# A minibinder against the strand surface of a DUF4160 protein

The binder covers a patch of β-strands and adjoining loops on a bacterial DUF4160 domain-containing protein. This surface combines a polar region rich in histidine, exposed leucine and valine side chains, and a strand on which charged residues lie beside a tyrosine.

Target sequence: MPAITRFRGLNIGIYTADHRPAHVHVEGAGLLIVFYLNCWTGPVAIRESYGANSKTEKQVANFLNENLQLLCTAWENFHGDPT

Starting binder sequence: MARRSFREQLEELRRLVERLKREGASPGEVIYRMLERARELAEDLGRLGAPDGDEILAEILRFEARVMREEGFDRESIRRRARRLREALRRAAQ

Predicted structure:
Amino acid sequence: MPAITRFRGLNIGIYTADHRPAHVHVEGAGLLIVFYLNCWTGPVAIRESYGANSKTEKQVANFLNENLQLLCTAWENFHGDPT
Amino acid sequence: MARRSFREQLEELRRLVERLKREGASPGEVIYRMLERARELAEDLGRLGAPDGDEILAEILRFEARVMREEGFDRESIRRRARRLREALRRAAQ
């Protein structure tokens, strides 16, 4: 599964079998966070989170919000209208 | 009508995880794909019901816990997942 980008060693990607609402998955060793993107205005919201503390969750959320247009465009390219 | 039984769907979930591991999928992908499929099964179980639904749910939870442990997730993650799956079934049953 292709990663769209990385943040502090975590892979951030979109699966081809995904469906609305638009979301990304964040993966690392013993770590999985699934964020709703809430395109195009955000902010991102955690759907579910495993293996991450609140500091990591916040740092990742901030990164995703800063890159929201890129991520929503990527989702739209794979799956169409993200809203 | 033509839908496979819940126990057959549980076996399909087990085979999905086995296949992903054999194909070299990352731990994250194995877990994510398992969690999505298990949620769908639990939601259908809640919506449609089954005479042995409690036993089927217990088997799903036990399977998820085993795979999550194998892929390096800690005990709190496993407990949090079990709560979330039970909640998903409960919401679907409303």

In the 94-residue starting design, Y32 on helix 2 rests against target Y15, L32 and V34 and hydrogen bonds to target D18 and H23. Binder L35, the loop residue F73, and S77, R80 and R81 on helix 4 gather around target Y50. All structures and effects described here are computed, not measured in experiments. Each variant is compared with the working design, the best one up to that point.

## R81K

The predicted effect of R81K is strongly negative. Binder R81 forms a salt bridge with target E48 and lies against target Y50, whereas the lysine variant cannot be placed reliably. Lysine keeps the charge, so arginine's reach or flat guanidinium group probably matters.

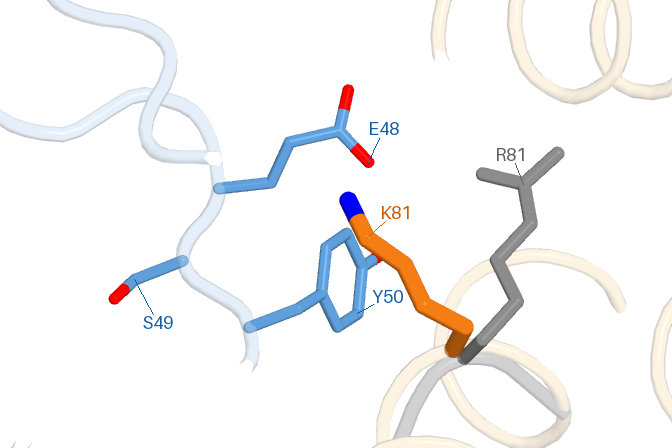
R81K laid onto the earlier design's pose, with the old side chain gray, the new one orange, and target E48, S49 and Y50 blue. Each close-up shows one of several predicted models, with close polar atoms joined by dashes; only those that persist from model to model count as bonds in the text.

## R33Q/R84F

R33Q/R84F is expected to be a stronger binder and becomes the working design. On helix 2, R33 has no persistent partner, while Q33 hydrogen bonds to target Y15 and packs against it. On helix 4, F84 still touches target E48, giving up a salt bridge to it and a hydrogen bond to the backbone of target R47, but also removing a positive charge near that arginine. Either mutation could account for the gain.

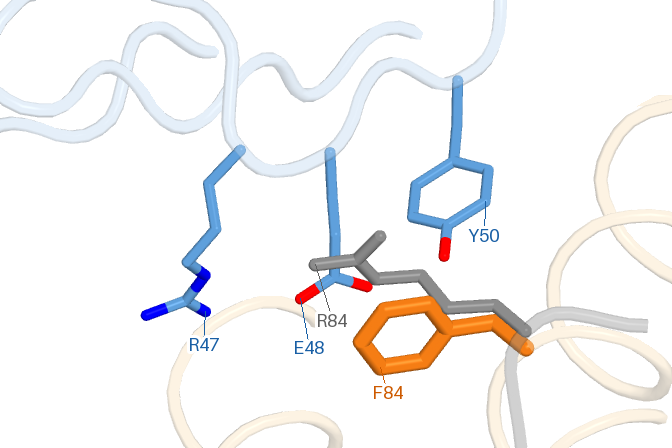
R84F beside target R47, E48 and Y50.

## R80I

R80I is expected to be a much weaker binder. Isoleucine preserves contact with target Y50, but its hydrocarbon side chain cannot replace arginine's hydrogen bond to the backbone of target S49, which is the likely cost.

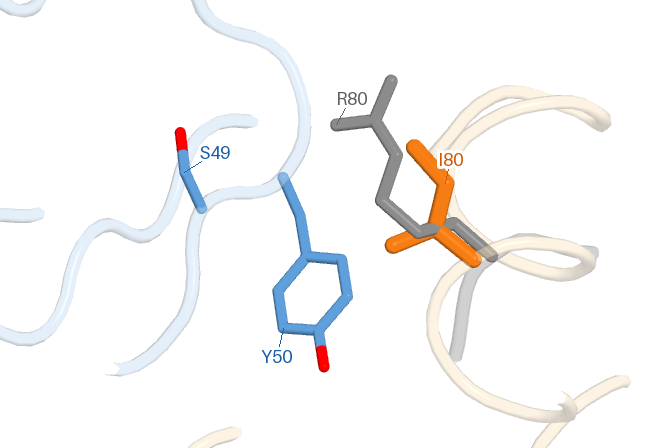
R80I beside target S49 and Y50.

## E29L

E29L, on helix 2, has a negative predicted effect. Glutamate touches target M1 and hydrogen bonds to its backbone, whereas leucine only grazes target E27. Binder Q33 also loses its bond to target Y15, suggesting that a polar residue at 29 better supports this region.

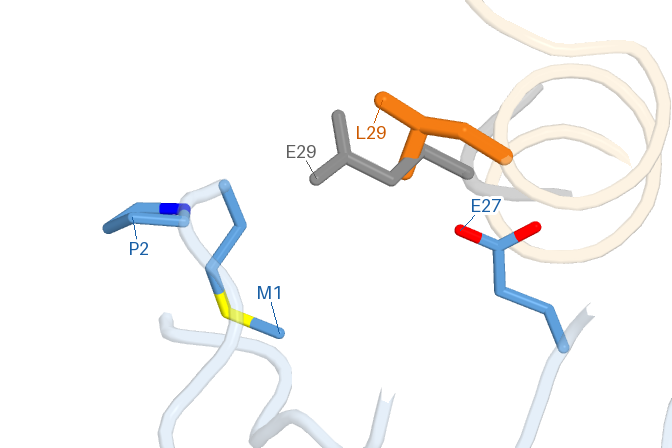
E29L with target M1, P2 and E27.

## E36N

With E36N, on helix 2, the design is expected to be a weaker binder. A salt bridge to target R47 becomes a hydrogen bond. The charge pair apparently outweighs any repulsion from the nearby target acids D18 and E48.

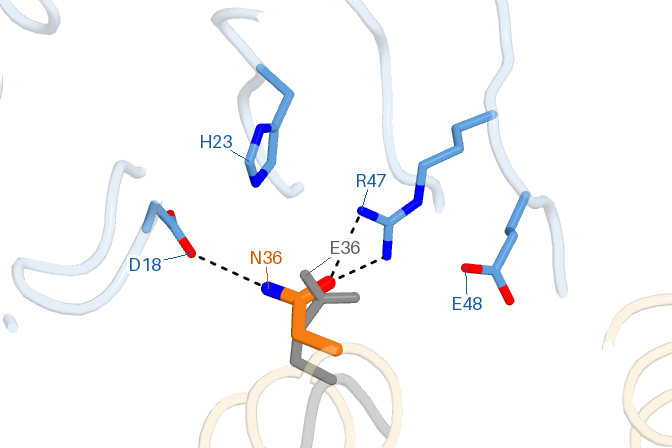
E36N among target D18, H23, R47 and E48.

## Q33H/L61I

For Q33H/L61I, the predicted effect is negative. Binder H33 lies against target Y15 without glutamine's hydrogen bond. Position 61, on helix 3, has no lasting target contact in either form. The missing bond is a plausible cause, although altered packing within the binder cannot be excluded.

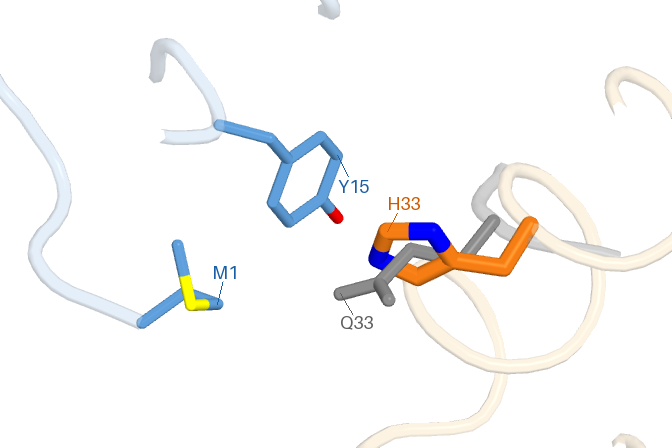
Q33H near target M1 and Y15.

## Y32D/R39P

Y32D/R39P is expected to be a far weaker binder, and no reliable complex emerges. Aspartate removes the ring that spans target Y15, H25, L32 and V34, and would put an acid near target D18. Proline removes a positive charge near target R47 but may distort helix 2. Their contributions cannot be separated.

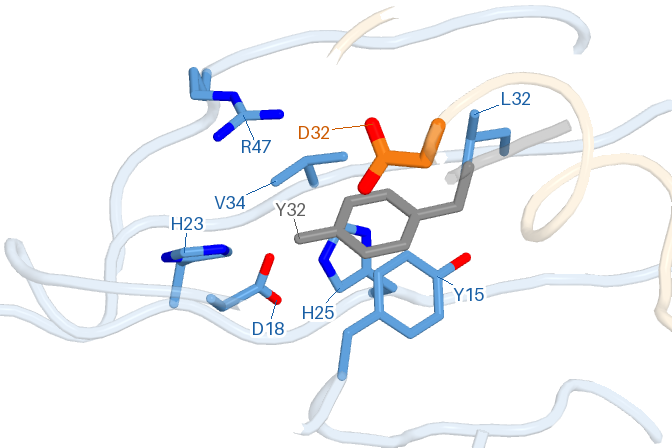
Y32D with target Y15, D18, H23, H25, L32, V34 and R47.

## E29D/F73V

E29D/F73V has a large negative predicted effect, leaving the binder's placement uncertain. Both side chains shrink: binder E29 reaches target M1, and F73 covers target G30, L31, L32 and Y50. Lost polar reach, lost hydrophobic coverage or both could be responsible.

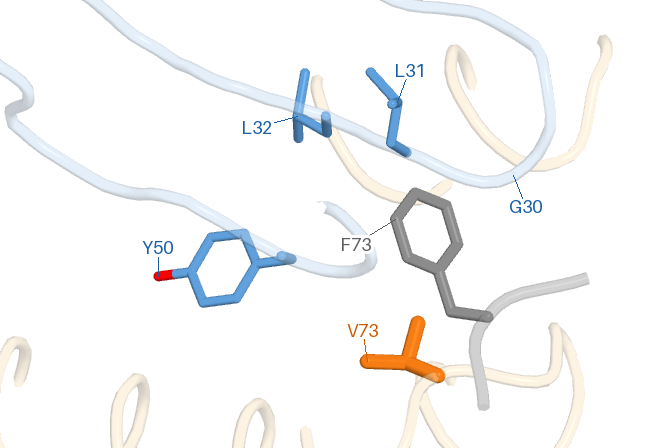
F73V with target G30, L31, L32 and Y50.

## E40D

E40D, on helix 2, has a positive predicted effect and joins R33Q/R84F in the working design. Both acids only brush target H19, so the local contacts do not explain the gain. Elsewhere, binder E29 acquires a hydrogen bond to target H25, which may contribute.

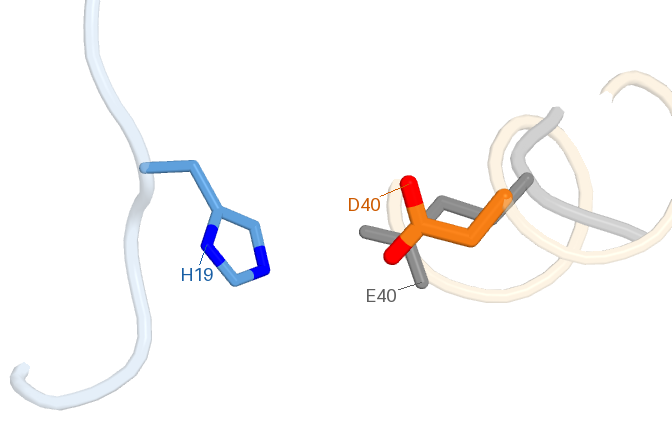
E40D near target H19.

## G28L/F84E

The predicted effect of G28L/F84E is strongly negative, with no dependable binding arrangement. G28, on helix 2, lightly touches target E27 and L32, where leucine may lack room. Binder F84 rests on target E48, which glutamate could repel. Neither explanation is tested alone.

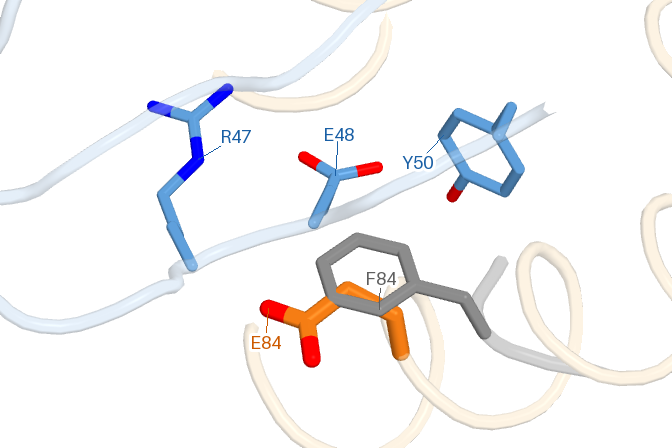
F84E beside target R47, E48 and Y50.

## R66E

R66E is expected to be a weaker binder. Neither residue at this helix 3 position steadily contacts the target, yet binder E29 loses its bond to target H25 and binder Y32 its packing against target D18. The charge reversal presumably acts indirectly.

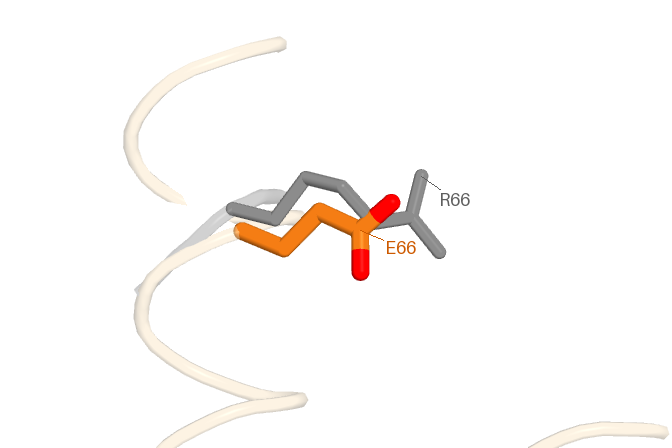
R66E, with no target residue close enough to be drawn.

## E29Q

The predicted effect of E29Q is essentially neutral, and the working design keeps glutamate. Glutamine loses contact with target M1 but retains the hydrogen bond to target H25. Together with E29L, this suggests that hydrogen bonding matters more here than charge.

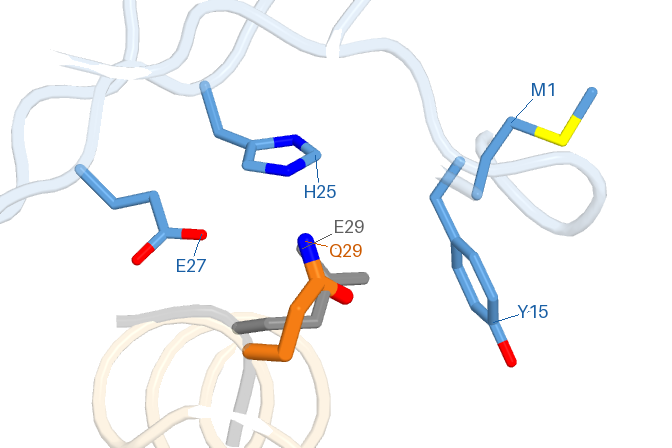
E29Q among target M1, Y15, H25 and E27.

## R81L

R81L is expected to be a much weaker binder, and its position on the target is unresolved. Leucine might pack against target Y50 but cannot form a salt bridge with target E48. Since lysine also fares badly, the site appears to need arginine's shape and charge together.

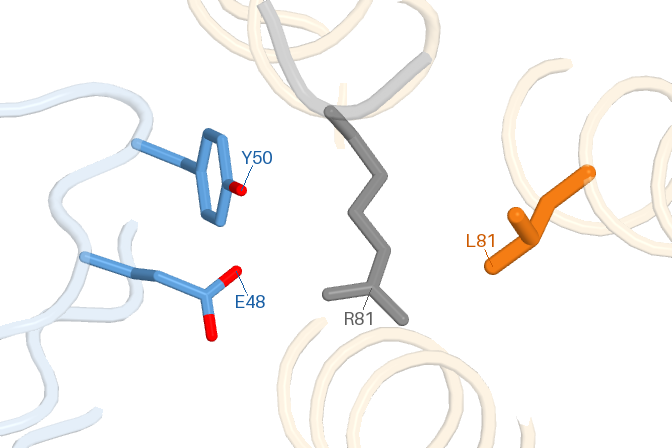
R81L laid onto the earlier design's pose, beside target E48 and Y50.

## R80N

For R80N, the predicted effect is large and negative. Asparagine scarcely reaches target Y50 and lacks the bond to the target S49 backbone. The binder G28 backbone gains a hydrogen bond to target E27, while binder E29 loses its own to target H25. Polarity without length seems insufficient at position 80.

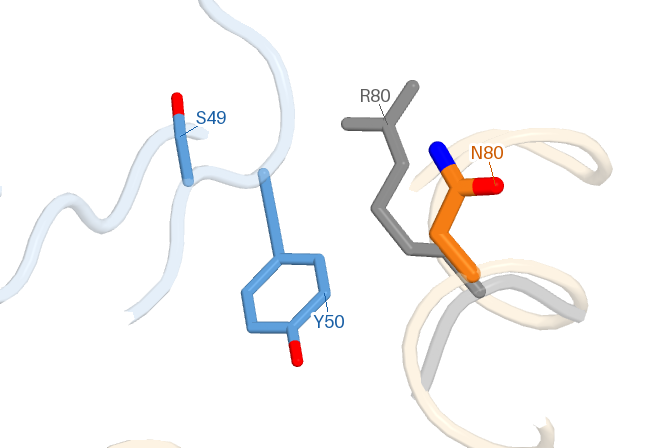
R80N beside target S49 and Y50.

## R80A

R80A is expected to be a far weaker binder. Alanine still touches target Y50, but the bond to target S49 disappears, as do those from binder E29 and Y32 to target H25 and D18, respectively. Every replacement tried at position 80 loses the S49 bond, which points to it as an anchor.

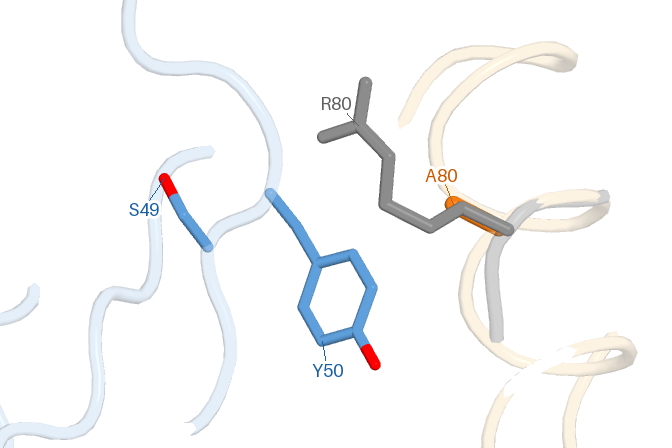
R80A beside target S49 and Y50.

## Y32N

Y32N has a strongly negative predicted effect. Asparagine hydrogen bonds to target D18 and touches target Y15 and H25, but loses the bond to target H23 and the packing against target L32 and V34. The binder shifts, and its Q33 leaves target Y15. Tyrosine probably suits this site because its ring covers hydrophobic surface while its hydroxyl reaches polar partners.

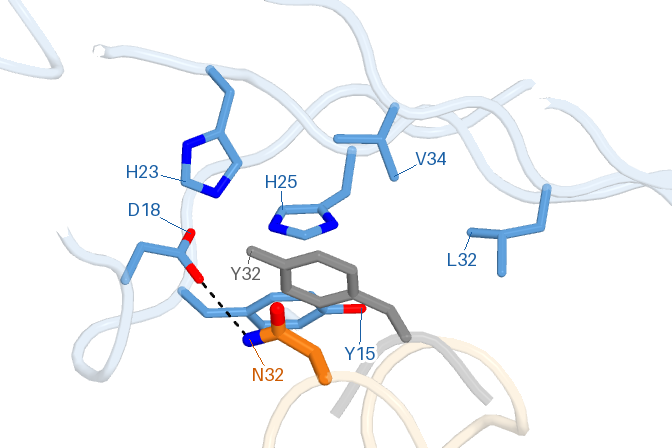
Y32N among target Y15, D18, H23, H25, L32 and V34.

## L35I

L35I, on helix 2, is expected to be a much stronger binder and is carried forward. Leucine packs against target Y50, whereas isoleucine lightly touches target L32, V34, R47, E48 and Y50. Binder I31 now meets target L32, and binder E29 gains a hydrogen bond to target Y15 and contact with target E27. In exchange, binder F73 leaves target L32, and binder S77 loses its bond to the target G51 backbone. Branching closer to the backbone may let the helix settle more favorably.

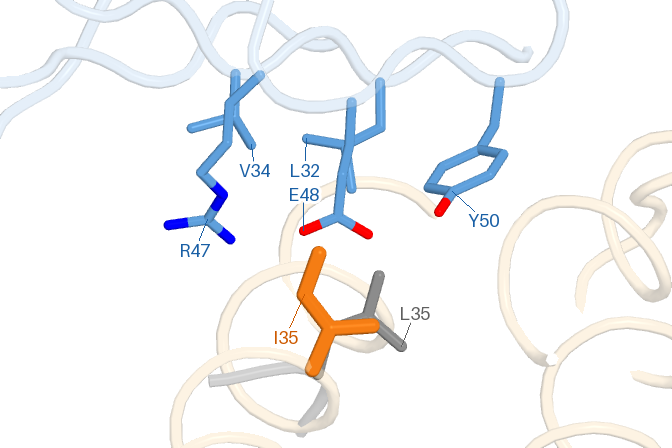
L35I among target L32, V34, R47, E48 and Y50.

## Q33I/I35V

The predicted effect of Q33I/I35V is strongly negative. Binder I33 gives up target Y15 and only skims target M1. The smaller V35 packs against target L32, as does binder F73 again, while binder E29 loses its bonds to target Y15 and H25. Disruption of this polar network may explain the result, but neither mutation is isolated.

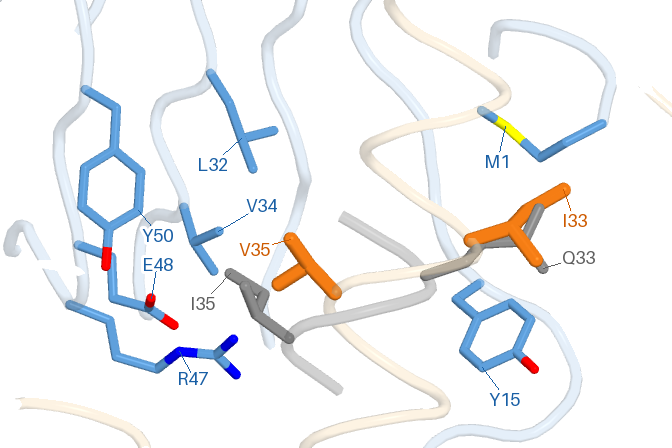
Q33I and I35V with target M1, Y15, L32, V34, R47, E48 and Y50.

## Q33Y/F73L

Q33Y/F73L is expected to be a much weaker binder. Binder Y33 touches target M1 and Y15 without glutamine's hydrogen bond, and L73 keeps target Y50 but no longer covers target G30 and L31. Bonds from binder E29 to target H25 and binder D40 to target H19 also vanish. Either mutation may contribute.

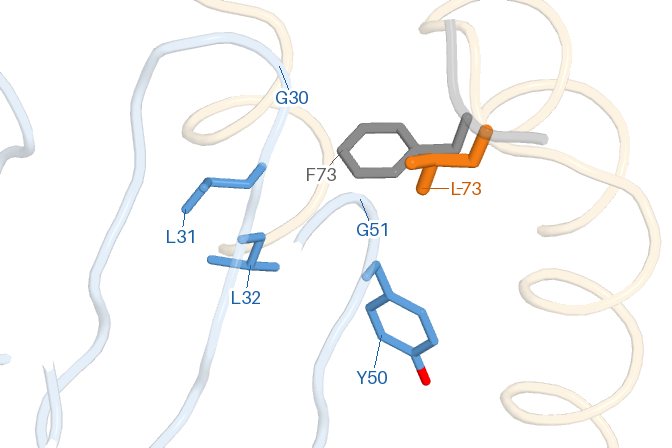
F73L with target G30, L31, L32, Y50 and G51.

## R33Q/L35I/E40D/R84F and the target's preferences

The best design overall carries R33Q/L35I/E40D/R84F. Its interface is modelled with confidence, and it is expected to be a much stronger binder than the starting design.

Final binder sequence: MARRSFREQLEELRRLVERLKREGASPGEVIYQMIERARDLAEDLGRLGAPDGDEILAEILRFEARVMREEGFDRESIRRRARFLREALRRAAQ

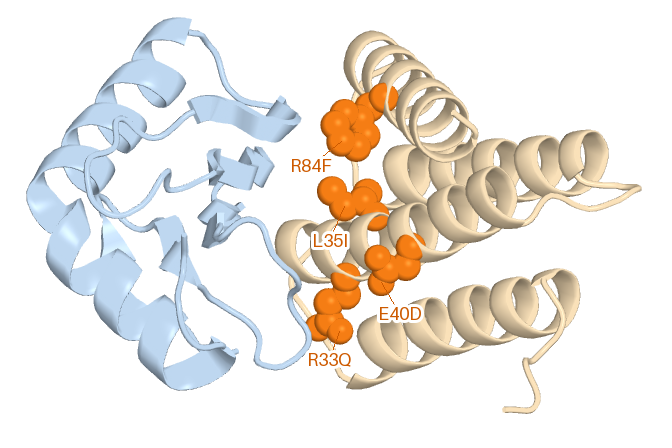
The final complex, with the target pale blue, the binder pale orange, and side chains that differ from the start as orange spheres.

The predictions favor a binder anchored in two regions. On helix 2, tyrosine at 32 links target D18 and H23 to the hydrophobic target residues L32 and V34. On helix 4, arginines at 80 and 81 lie against target Y50 while engaging the target's S49 backbone and E48.

Around these anchors, the favored binder has isoleucine at 35, glutamate or glutamine at 29, glutamate at 36 to pair with target R47, and aspartate at 40, which hydrogen bonds to target H19 in the final model. Glutamine at 33, glycine at 28 and phenylalanines at 73 and 84 are also favored, although that evidence comes only from paired mutations.

The predictions disfavor shortening the anchor side chains, replacing hydrogen-bonding residues with hydrocarbon at 29 or 80, and reversing the charge at 66. More tentatively, they argue against proline within helix 2 and an acid at 84 facing target E48.